The target was the small subunit of acetolactate synthase from Thermoflavimicrobium, possibly a single domain of it. This is the regulatory subunit of an enzyme that helps make branched-chain amino acids.

Target sequence: MRHTVELLMKNKTTALSRVLGLYTRRGLEIDQLTFNEMENPELSHMSITMKCDPSVLDQMVKLLDKQIDVLQVQKV

The binder was a nanobody of 122 residues, starting from this sequence: EVQLQASGGGFVQPGGSLRLSCAASGATFNILENGWFRQAPGKEREFVSAIYELFGDLHYYADSVKGRFTISRDNSKNTVYLQMNSLRAEDTATYYCAWTKGGGGGGIKSYWGQGTQVTVSS

Here is the predicted structure of the unmutated complex.
């Protein structure tokens, strides 16, 4: 089943790289990805969609929520 | 598809207060950011404050206004407010509201209101 998470995060390329690294290290394939600067230029909105089991989704939400530059994670 | 009307500006003495309103109409669902911005003559527009309702109802403030300004939202009126206390001369600017809407496909789009003038002077 496809699942989407949305992130409010710092608008930094290094933050984007760390988030993507969480997926690559676990061999997870991303189906859709967006990364957009907000009108507040300190923050960005990111959307990540993948096919996974609910347990994998919950694991990734916990990992994303712990990243220093990720302010909030929301399941869609 | 979202129309915004900013109001509540005016002249005020240093230390005074004003409350700005940003009333919205149109397709006002899936709003990622309800923001206030300001621009003084000869300066670039700068961020003031925002609400990120879909992300734990986070309220965010620029360092220059923390403790003096309070952002709030009344969803029954599709209106976001900026309460400005302890106003200073450097707060003089045209204030704009902007709402950023998600498109469902990961894209985003921002809608801007007309400015409302705030002048803080003795």
């Amino acid at each position: 089943m496809r699942h989407t998470v949305e992130l409010l995060m710092k608008n930094k390329t290094t933050a984007l790289s760390r988030v993507l690294g969480l997926y690559t290290r676990r061999g997870l394939e991303i189906d859709q990805l967006t990364f957009n600067e907000m009108e507040n230029p300190e923050l960005s909105h990111m959307s990540i969609t993948m096919k996974c089991d609910p347990s994998v989704l919950d694991q990734m939400v916990k990992l994303l929520d712990k990243q220093i530059d990720v302010l909030q994670v929301q399941k869609v | 598809e979202v129309q915004l009307q900013a109001s509540g500006g005016g002249f005020v003495q240093p230390g005074g207060s004003l409350r700005l309103s940003c009333a919205a109409s149109g397709a006002t669902f899936n709003i990622l950011e309800n923001g206030w911005f300001r621009q003084a003559p000869g300066k670039e527009r700068e961020f003031v404050s925002a609400i990120y309702e879909l992300f734990g109802d986070l309220h965010y403030y620029a360092d220059s206004v923390k403790g003096r300004f309070t952002i709030s939202r009344d969803n029954s009126k599709n209106t976001v407010y900026l309460q400005m206390n302890s106003l200073r001369a450097e707060d003089t600017a045209t204030y704009y509201c902007a709402w950023t809407k998600g498109g469902g496909g990961g894209g985003i789009k921002s809608y801007w209101g007309q400015g409302t003038q705030v002048t803080v002077s003795s």

The site on the target covered strand residues, including Glu6, Leu8, Lys10, Leu43, His45 and Leu71 to Gln74, and loop residues, including Met38, Glu39 and Asn40. Numbering runs sequentially along each chain and follows no antibody scheme. All structures and outcomes below were predicted by a model and, though plausible, have not been checked by experiment. Each round was made from and compared with the incumbent, the best design up to that point.

## Round 1: F55S and I108L

In the binder's CDR2, Phe55 lay across target Glu6, Leu7, Leu8, His45, Gln72 and Gln74, while Ile108 in CDR3 touched target Asn36. Computed binding went up, and the variant became the incumbent.

Ser55 hydrogen-bonded through its backbone to target Gln72, and neighbouring Leu54 gained contact with target Glu6 and Leu7. Leu108 met target Met38 and His45, although the binder's Gly105 and Gly106 lost their original hydrogen bonds. Removing the ring may have let CDR2 settle against the strands, but either replacement could have brought the gain.

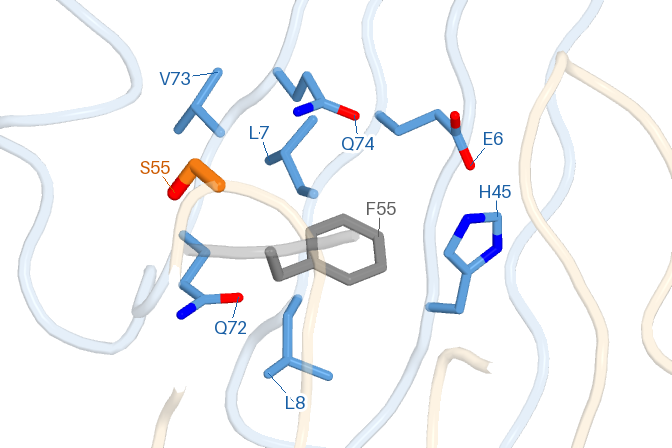
F55S is shown with the old side chain in gray, the new one in orange and target residues, including Leu8, His45 and Gln72, in blue. Here and below, any dashes link polar atoms that lie close in one sampled model; the text counts only contacts that most of the models share.

## Round 2: E53T and D57P

Both Glu53 and Asp57 of CDR2 only grazed target Gln72. The variant came out ahead in the prediction and took over as incumbent.

Thr53 and Pro57 were just as peripheral, so contacts did not explain the gain. Shedding negative charge near a glutamate-rich site may have helped, as may stiffening the loop with proline.

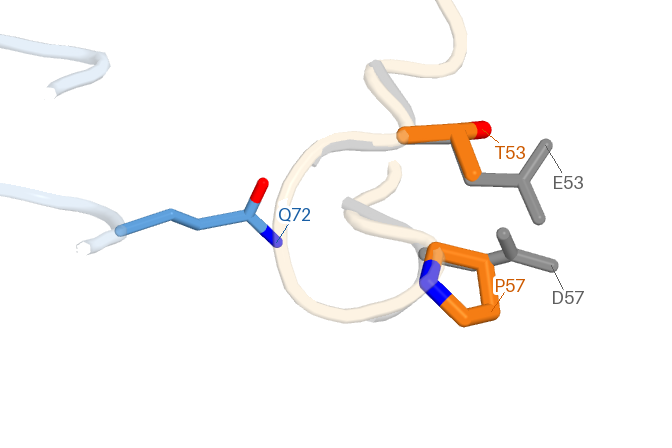
E53T and D57P are shown beside target Gln72.

## Round 3: T100F and G105F

In CDR3, Thr100 brushed target Met38 and Glu39, and the backbone of Gly105 hydrogen-bonded to target Glu6. Computed binding went down, so the incumbent stayed.

Phe100 rested against target Met38, but Phe105 found no lasting partner. The binder's Gly104 also lost its bond to Glu6, and Leu108 moved from target His45 to Asn36. The rings probably displaced this glycine-rich loop for little return.

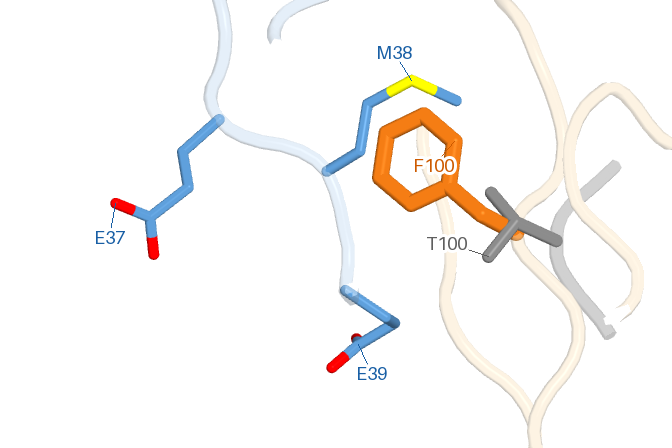
T100F is shown with target Glu37, Met38 and Glu39.

## Round 4: L32Y and L54I

Leu32 of CDR1 touched target Met38 and His45. Leu54 covered target Glu6, Leu7, Leu8, Gln72 and Gln74, with backbone hydrogen bonds to both glutamines. The prediction came out about level, and neither replacement was kept.

Tyr32 gave up Met38 but hydrogen-bonded to Glu6, which lost its bond to the binder's Gly104. Ile54 kept the backbone bonds and the contact with Leu8, suggesting that another aliphatic side chain could do much of leucine's job.

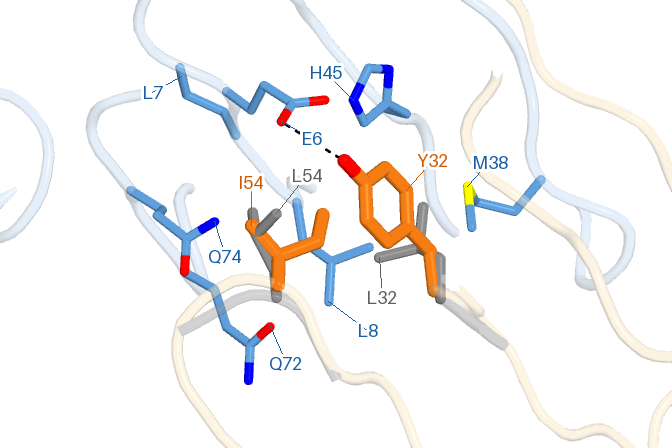
L54I and L32Y are shown with target Glu6, Leu8, Met38, His45 and Gln72.

## Round 5: G102T and G105S

Gly102 of CDR3 had no steady partner, while Gly105 bonded through its backbone to target Glu6. Computed binding hardly moved, leaving the incumbent in place.

Thr102 reached target His45, and Ser105 skimmed target Gln32 and Thr34. The loop lost its backbone bonds to Glu6 but gained a bond from Gly106 to target Asn36. It seemed able to trade one arrangement for another of similar worth.

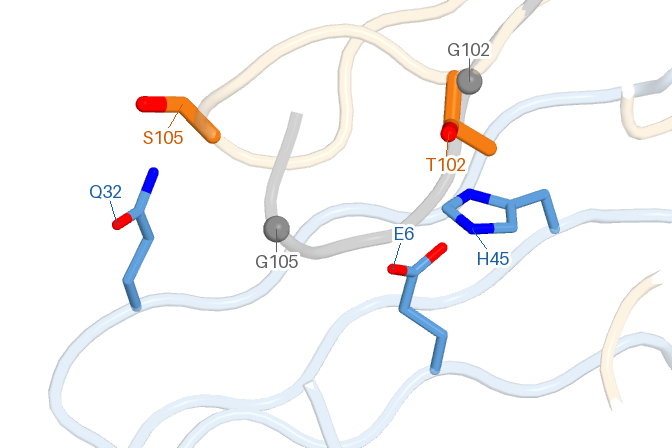
G105S and G102T are shown near target Glu6, Gln32 and His45, with the old binder laid onto the new pose.

## Round 6: S55G and L58R

The backbone of the binder's Ser55 bonded to target Gln72, and Leu58 lay against target Leu71. This pair came out far behind in the prediction and was dropped.

Gly55 bonded to target Gln74 instead, and Arg58 bonded to the backbone of Leu71 while leaning on Gln72. The binder's Leu54 lost its bond to Gln74, and framework Tyr60 lost its bonds to target Lys10 and Glu42. A long, charged side chain in place of a hydrophobic contact may have pushed this edge of the interface out of position.

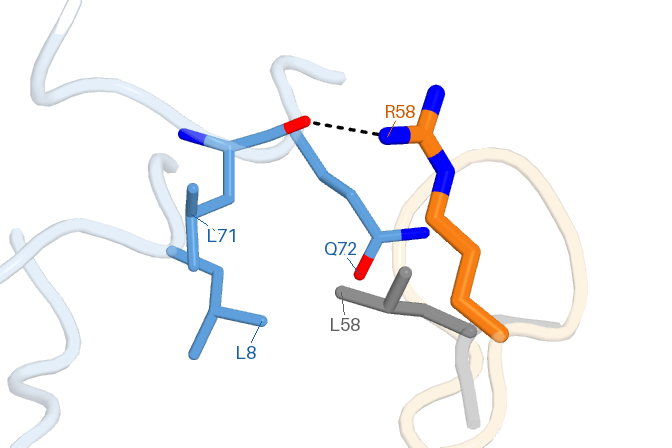
L58R is shown with target Leu8, Leu71 and Gln72.

## Round 7: L54N and L58T

The binder's Leu54 spanned the target strands around Leu8 and Gln72, and Leu58 touched target Leu71. Computed binding fell sharply, and the incumbent stood.

Asn54 retained only contact with target Gln74. Thr58 hydrogen-bonded to Gln72 but left Leu71, and the binder's Ser55 lost its backbone bond. The short polar side chains probably could not cover the target's leucines as the originals had.

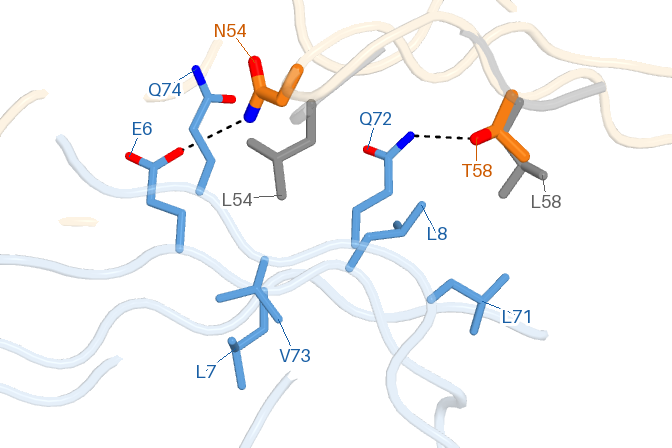
L54N and L58T are shown with target Leu8, Leu71, Gln72 and Gln74.

## Round 8: L54Q and G56R

In CDR2, Leu54 covered target Leu8 and its neighbours, and the backbone of Gly56 bonded to target Gln72. The prediction put the variant far behind, so it was discarded.

Gln54 and Arg56 both made backbone bonds to Gln72, but the side-chain packing at position 54 vanished. Together with round 7, this suggested that a polar amide suited that spot poorly, although Arg56 may have added to the loss.

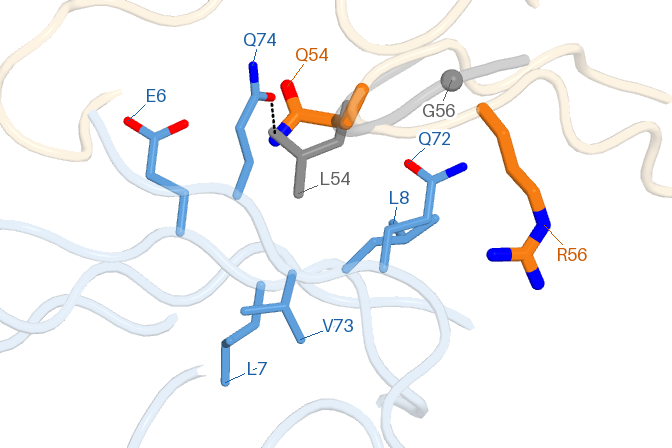
L54Q and G56R are shown with target Glu6, Leu8, Gln72 and Gln74.

## Round 9: L58I and S110I

The binder's Leu58 touched target Leu71, and Ser110 in CDR3 hydrogen-bonded to target Glu39. A large drop in computed binding left the incumbent unchanged.

Ile58 kept Leu71 and added target Gln72. Ile110 still touched Glu39 but had no hydroxyl to offer it. Glu39 formed a salt bridge with the binder's Arg45, while the binder's Glu33 lost its bonds to the backbone of target Glu39 and Asn40. Disturbing the hold on this loop was the likelier cause, though branching at position 58 could also have mattered.

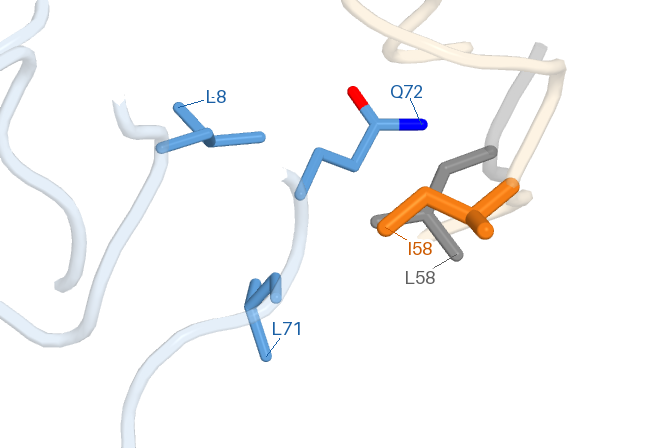
L58I is shown with target Leu8, Leu71 and Gln72.

## Round 10: T53S and L58M

In CDR2, Thr53 lightly touched target Gln72, and Leu58 met target Leu71. Computed binding was essentially unchanged, and the pair was not carried forward.

Ser53 remained marginal, while Met58 touched both Leu71 and Gln72. Flexible and hydrophobic, methionine appeared to stand in for leucine.

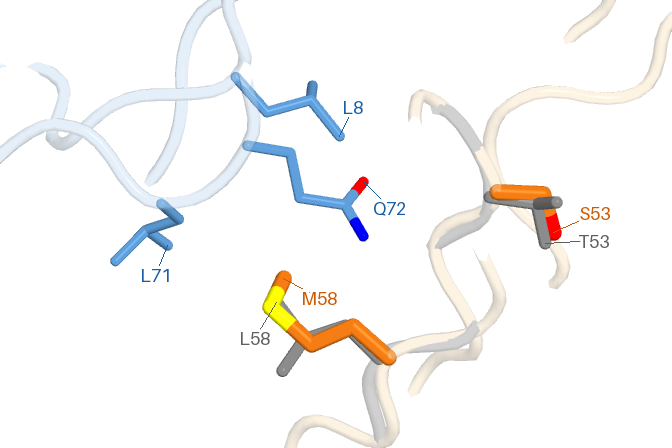
L58M and T53S are shown with target Leu8, Leu71 and Gln72.

## Round 11: L54Y and S55G

The binder's Leu54 lay over the target strands and bonded through its backbone to Gln72 and Gln74, while Ser55 bonded to Gln72. The variant finished roughly even in the prediction, so the incumbent remained.

Tyr54 covered the same patch and hydrogen-bonded to target His45, as the binder's Leu32 lost contact with His45 and Met38. The backbone bond to Gln74 passed to Gly55. A ring apparently supplied the nonpolar surface needed at position 54. Glycine's acceptability here also pointed toward Arg58 as the problem in round 6.

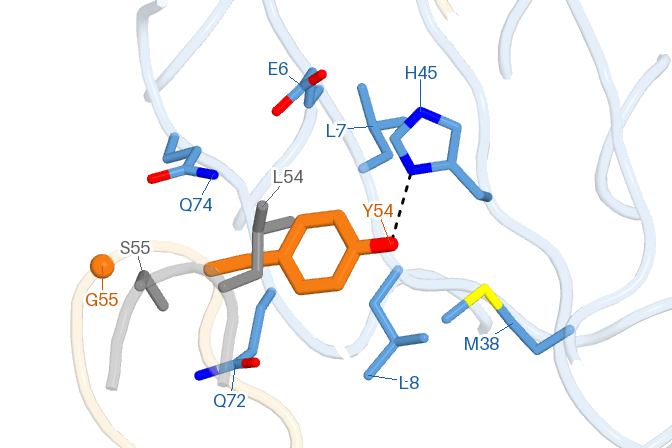
L54Y and S55G are shown with target Glu6, Leu8, His45, Gln72 and Gln74.

## Round 12: E33Q and G105Y

Glu33 of CDR1 lay against target Met38 and Glu39 and hydrogen-bonded to the backbone of Glu39 and Asn40. The binder's Gly105 bonded to target Glu6. Computed binding went down steeply, and both replacements were rejected.

Gln33 only skimmed the target loop, and Tyr105 merely brushed target Thr4, Gln32 and Ser47. A carboxylate can accept hydrogen bonds from adjacent backbone NH groups with both oxygens, which an amide cannot copy. That may explain the loss, though bulk at position 105 had also accompanied the decline in round 3.

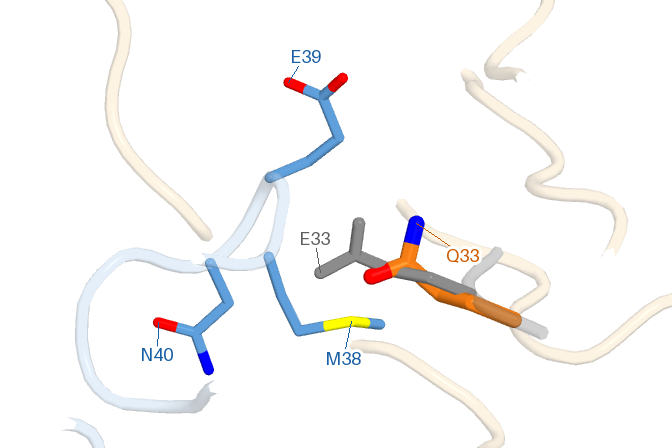
E33Q is shown with target Met38, Glu39 and Asn40.

## Round 13: L58M and G104T

The binder's Leu58 rested on target Leu71, and Gly104 made a backbone bond to target Glu6. The prediction showed no real difference, and the incumbent was retained.

Met58 again preserved the Leu71 contact. Thr104 had no steady partner, but the binder's Gly106 bonded to target Asn36. As in round 5, the bond from position 104 to Glu6 looked replaceable.

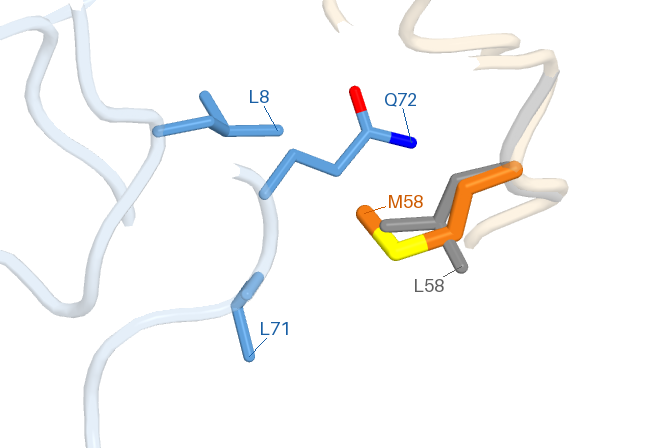
L58M is shown with target Leu8, Leu71 and Gln72.

## Round 14: E33F and L58R

The binder's Glu33 held the backbone of target Glu39 and Asn40, and Leu58 touched target Leu71. The variant fell far behind in the prediction and was set aside.

The model could not place it reliably, so no new contacts could be read. Phenylalanine cannot make glutamate's hydrogen bonds, and Arg58 was already suspect, so either could have been responsible.

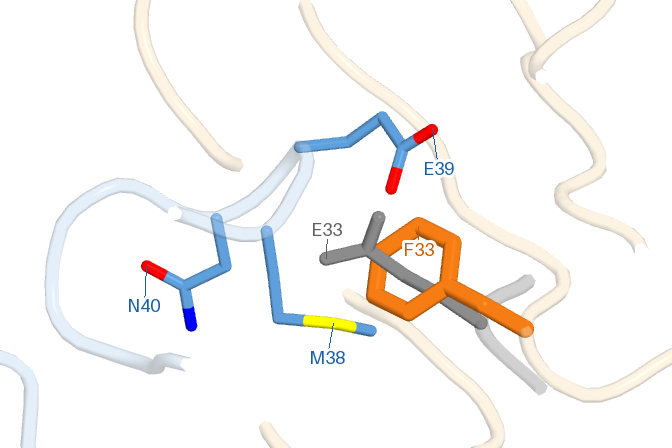
E33F is shown with target Met38, Glu39 and Asn40.

## Round 15: E33W and S110K

The binder's Glu33 and Ser110 both hydrogen-bonded to target Glu39, at its backbone and side chain respectively. Computed binding dropped heavily, and the incumbent held.

The predicted arrangement was too uncertain to interpret. Lysine might seem a natural partner for Glu39, but any attraction did not rescue this pair, perhaps because both new side chains were too large for their places.

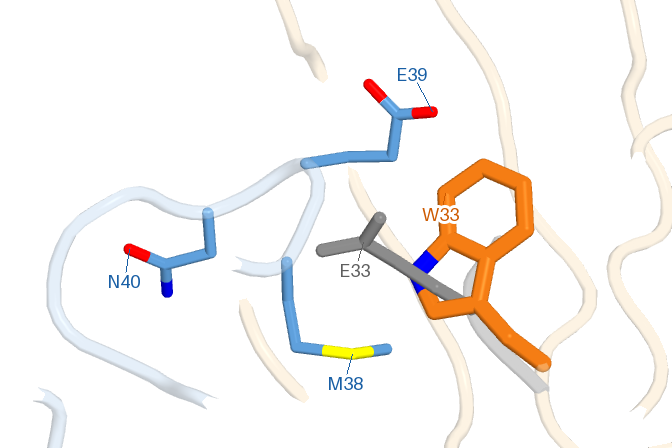
E33W is shown with target Met38, Glu39 and Asn40.

## Round 16: Y52N and G103H

Tyr52 of CDR2 touched target Leu8, Met38 and Leu43 and hydrogen-bonded to Asn40. The binder's Gly103 grazed target Glu6 and His45. The pair came out far behind in the prediction and was not kept.

No dependable complex emerged. Asparagine was probably too short and polar to replace a ring bridging the target's hydrophobic residues, though His103 may also have crowded CDR3.

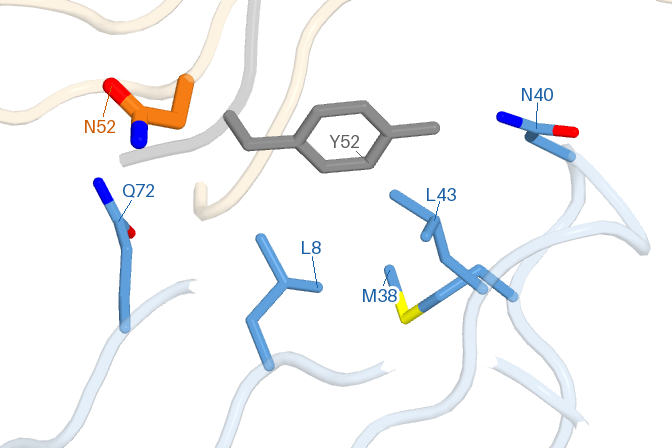
Y52N is shown near target Leu8, Met38, Asn40 and Leu43, with the variant laid onto the earlier design's pose.

## Round 17: S55Y and G103S

The binder's Ser55 bonded through its backbone to target Gln72, and Gly103 sat at the fringe of target Glu6 and His45. Computed binding went down, leaving the incumbent ahead.

Tyr55 kept the backbone bond and leaned on Gln72, while Ser103 made no lasting contact. The binder's Leu32 lost target Met38, and Gly104 lost Glu6. The result fitted round 1's suggestion that a ring at position 55 was unhelpful, but Ser103 could have contributed.

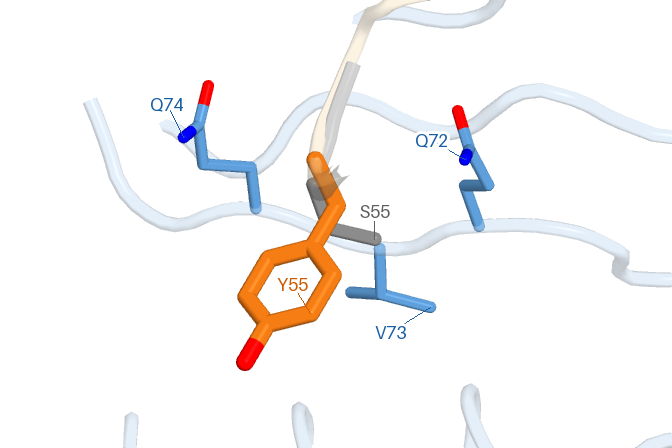
S55Y is shown with target Gln72, Val73 and Gln74.

## Round 18: E33R and L58V

The binder's Glu33 bonded to the backbone of target Glu39 and Asn40, and Leu58 met target Leu71. In the prediction this variant trailed by a wide margin, and it was dropped.

Its position on the target was too uncertain to yield contacts. Arginine donates hydrogen bonds where glutamate had presumably accepted them, which would make it a poor match despite the nearby acidic Glu39. Valine may also have been too short to reach Leu71.

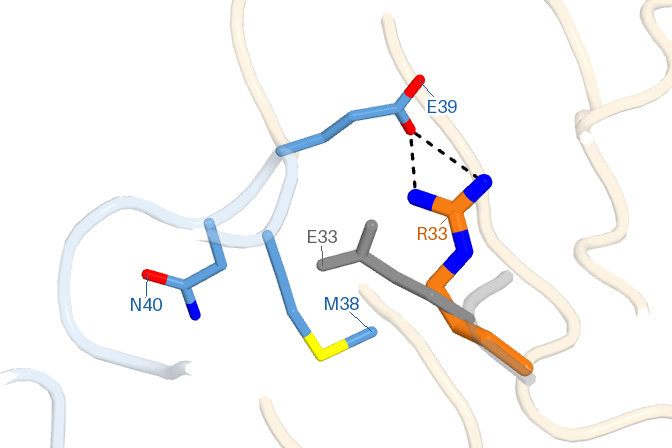
E33R is shown with target Met38, Glu39 and Asn40.

## The resulting design

The best design came from round 2 and carried E53T, F55S, D57P and I108L. Its computed binding was above that of the starting nanobody, and its interface was predicted with confidence.

Final sequence: EVQLQASGGGFVQPGGSLRLSCAASGATFNILENGWFRQAPGKEREFVSAIYTLSGPLHYYADSVKGRFTISRDNSKNTVYLQMNSLRAEDTATYYCAWTKGGGGGGLKSYWGQGTQVTVSS

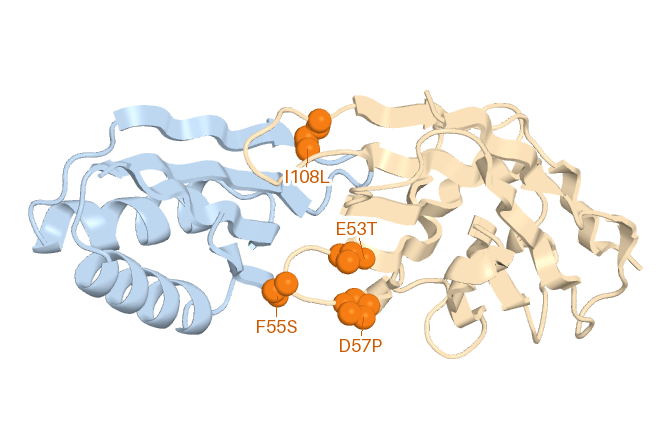
The whole final complex is shown with the target in pale blue, the binder in pale orange and side chains that differ from the start as orange spheres.

## What the target wants

Replacements always came in pairs, so preferences at single positions are inferences. At the target's Met38 to Asn40 loop, the predictions favored binder Glu33 against the backbone and a small hydroxyl side chain, Ser110, beside Glu39. Every variant that changed either fell far behind. Framework Phe37, Phe47 and Trp112 also lined this loop but were never varied.

Over the strands, the predictions favored an aromatic Tyr52 across target Leu8, Met38 and Leu43, and substantial nonpolar surface at binder position 54, where leucine, isoleucine and tyrosine all served. They favored a small residue at 55, with the CDR2 backbone bonded to target Gln72 and Gln74, and leucine or methionine at 58 against target Leu71. Thr53 and Pro57 helped as a pair, and the untested Tyr60 bonded to target Lys10 and Glu42. Binder Leu32 and Leu108 covered target His45, while CDR3 tolerated small polar residues at 102, 104 and 105.

The predictions argued against polar amides at binder positions 52 and 54, rings at 55 and 105, arginine or beta-branched residues at 58, and any change that disturbed the hydrogen bonds around target Glu39.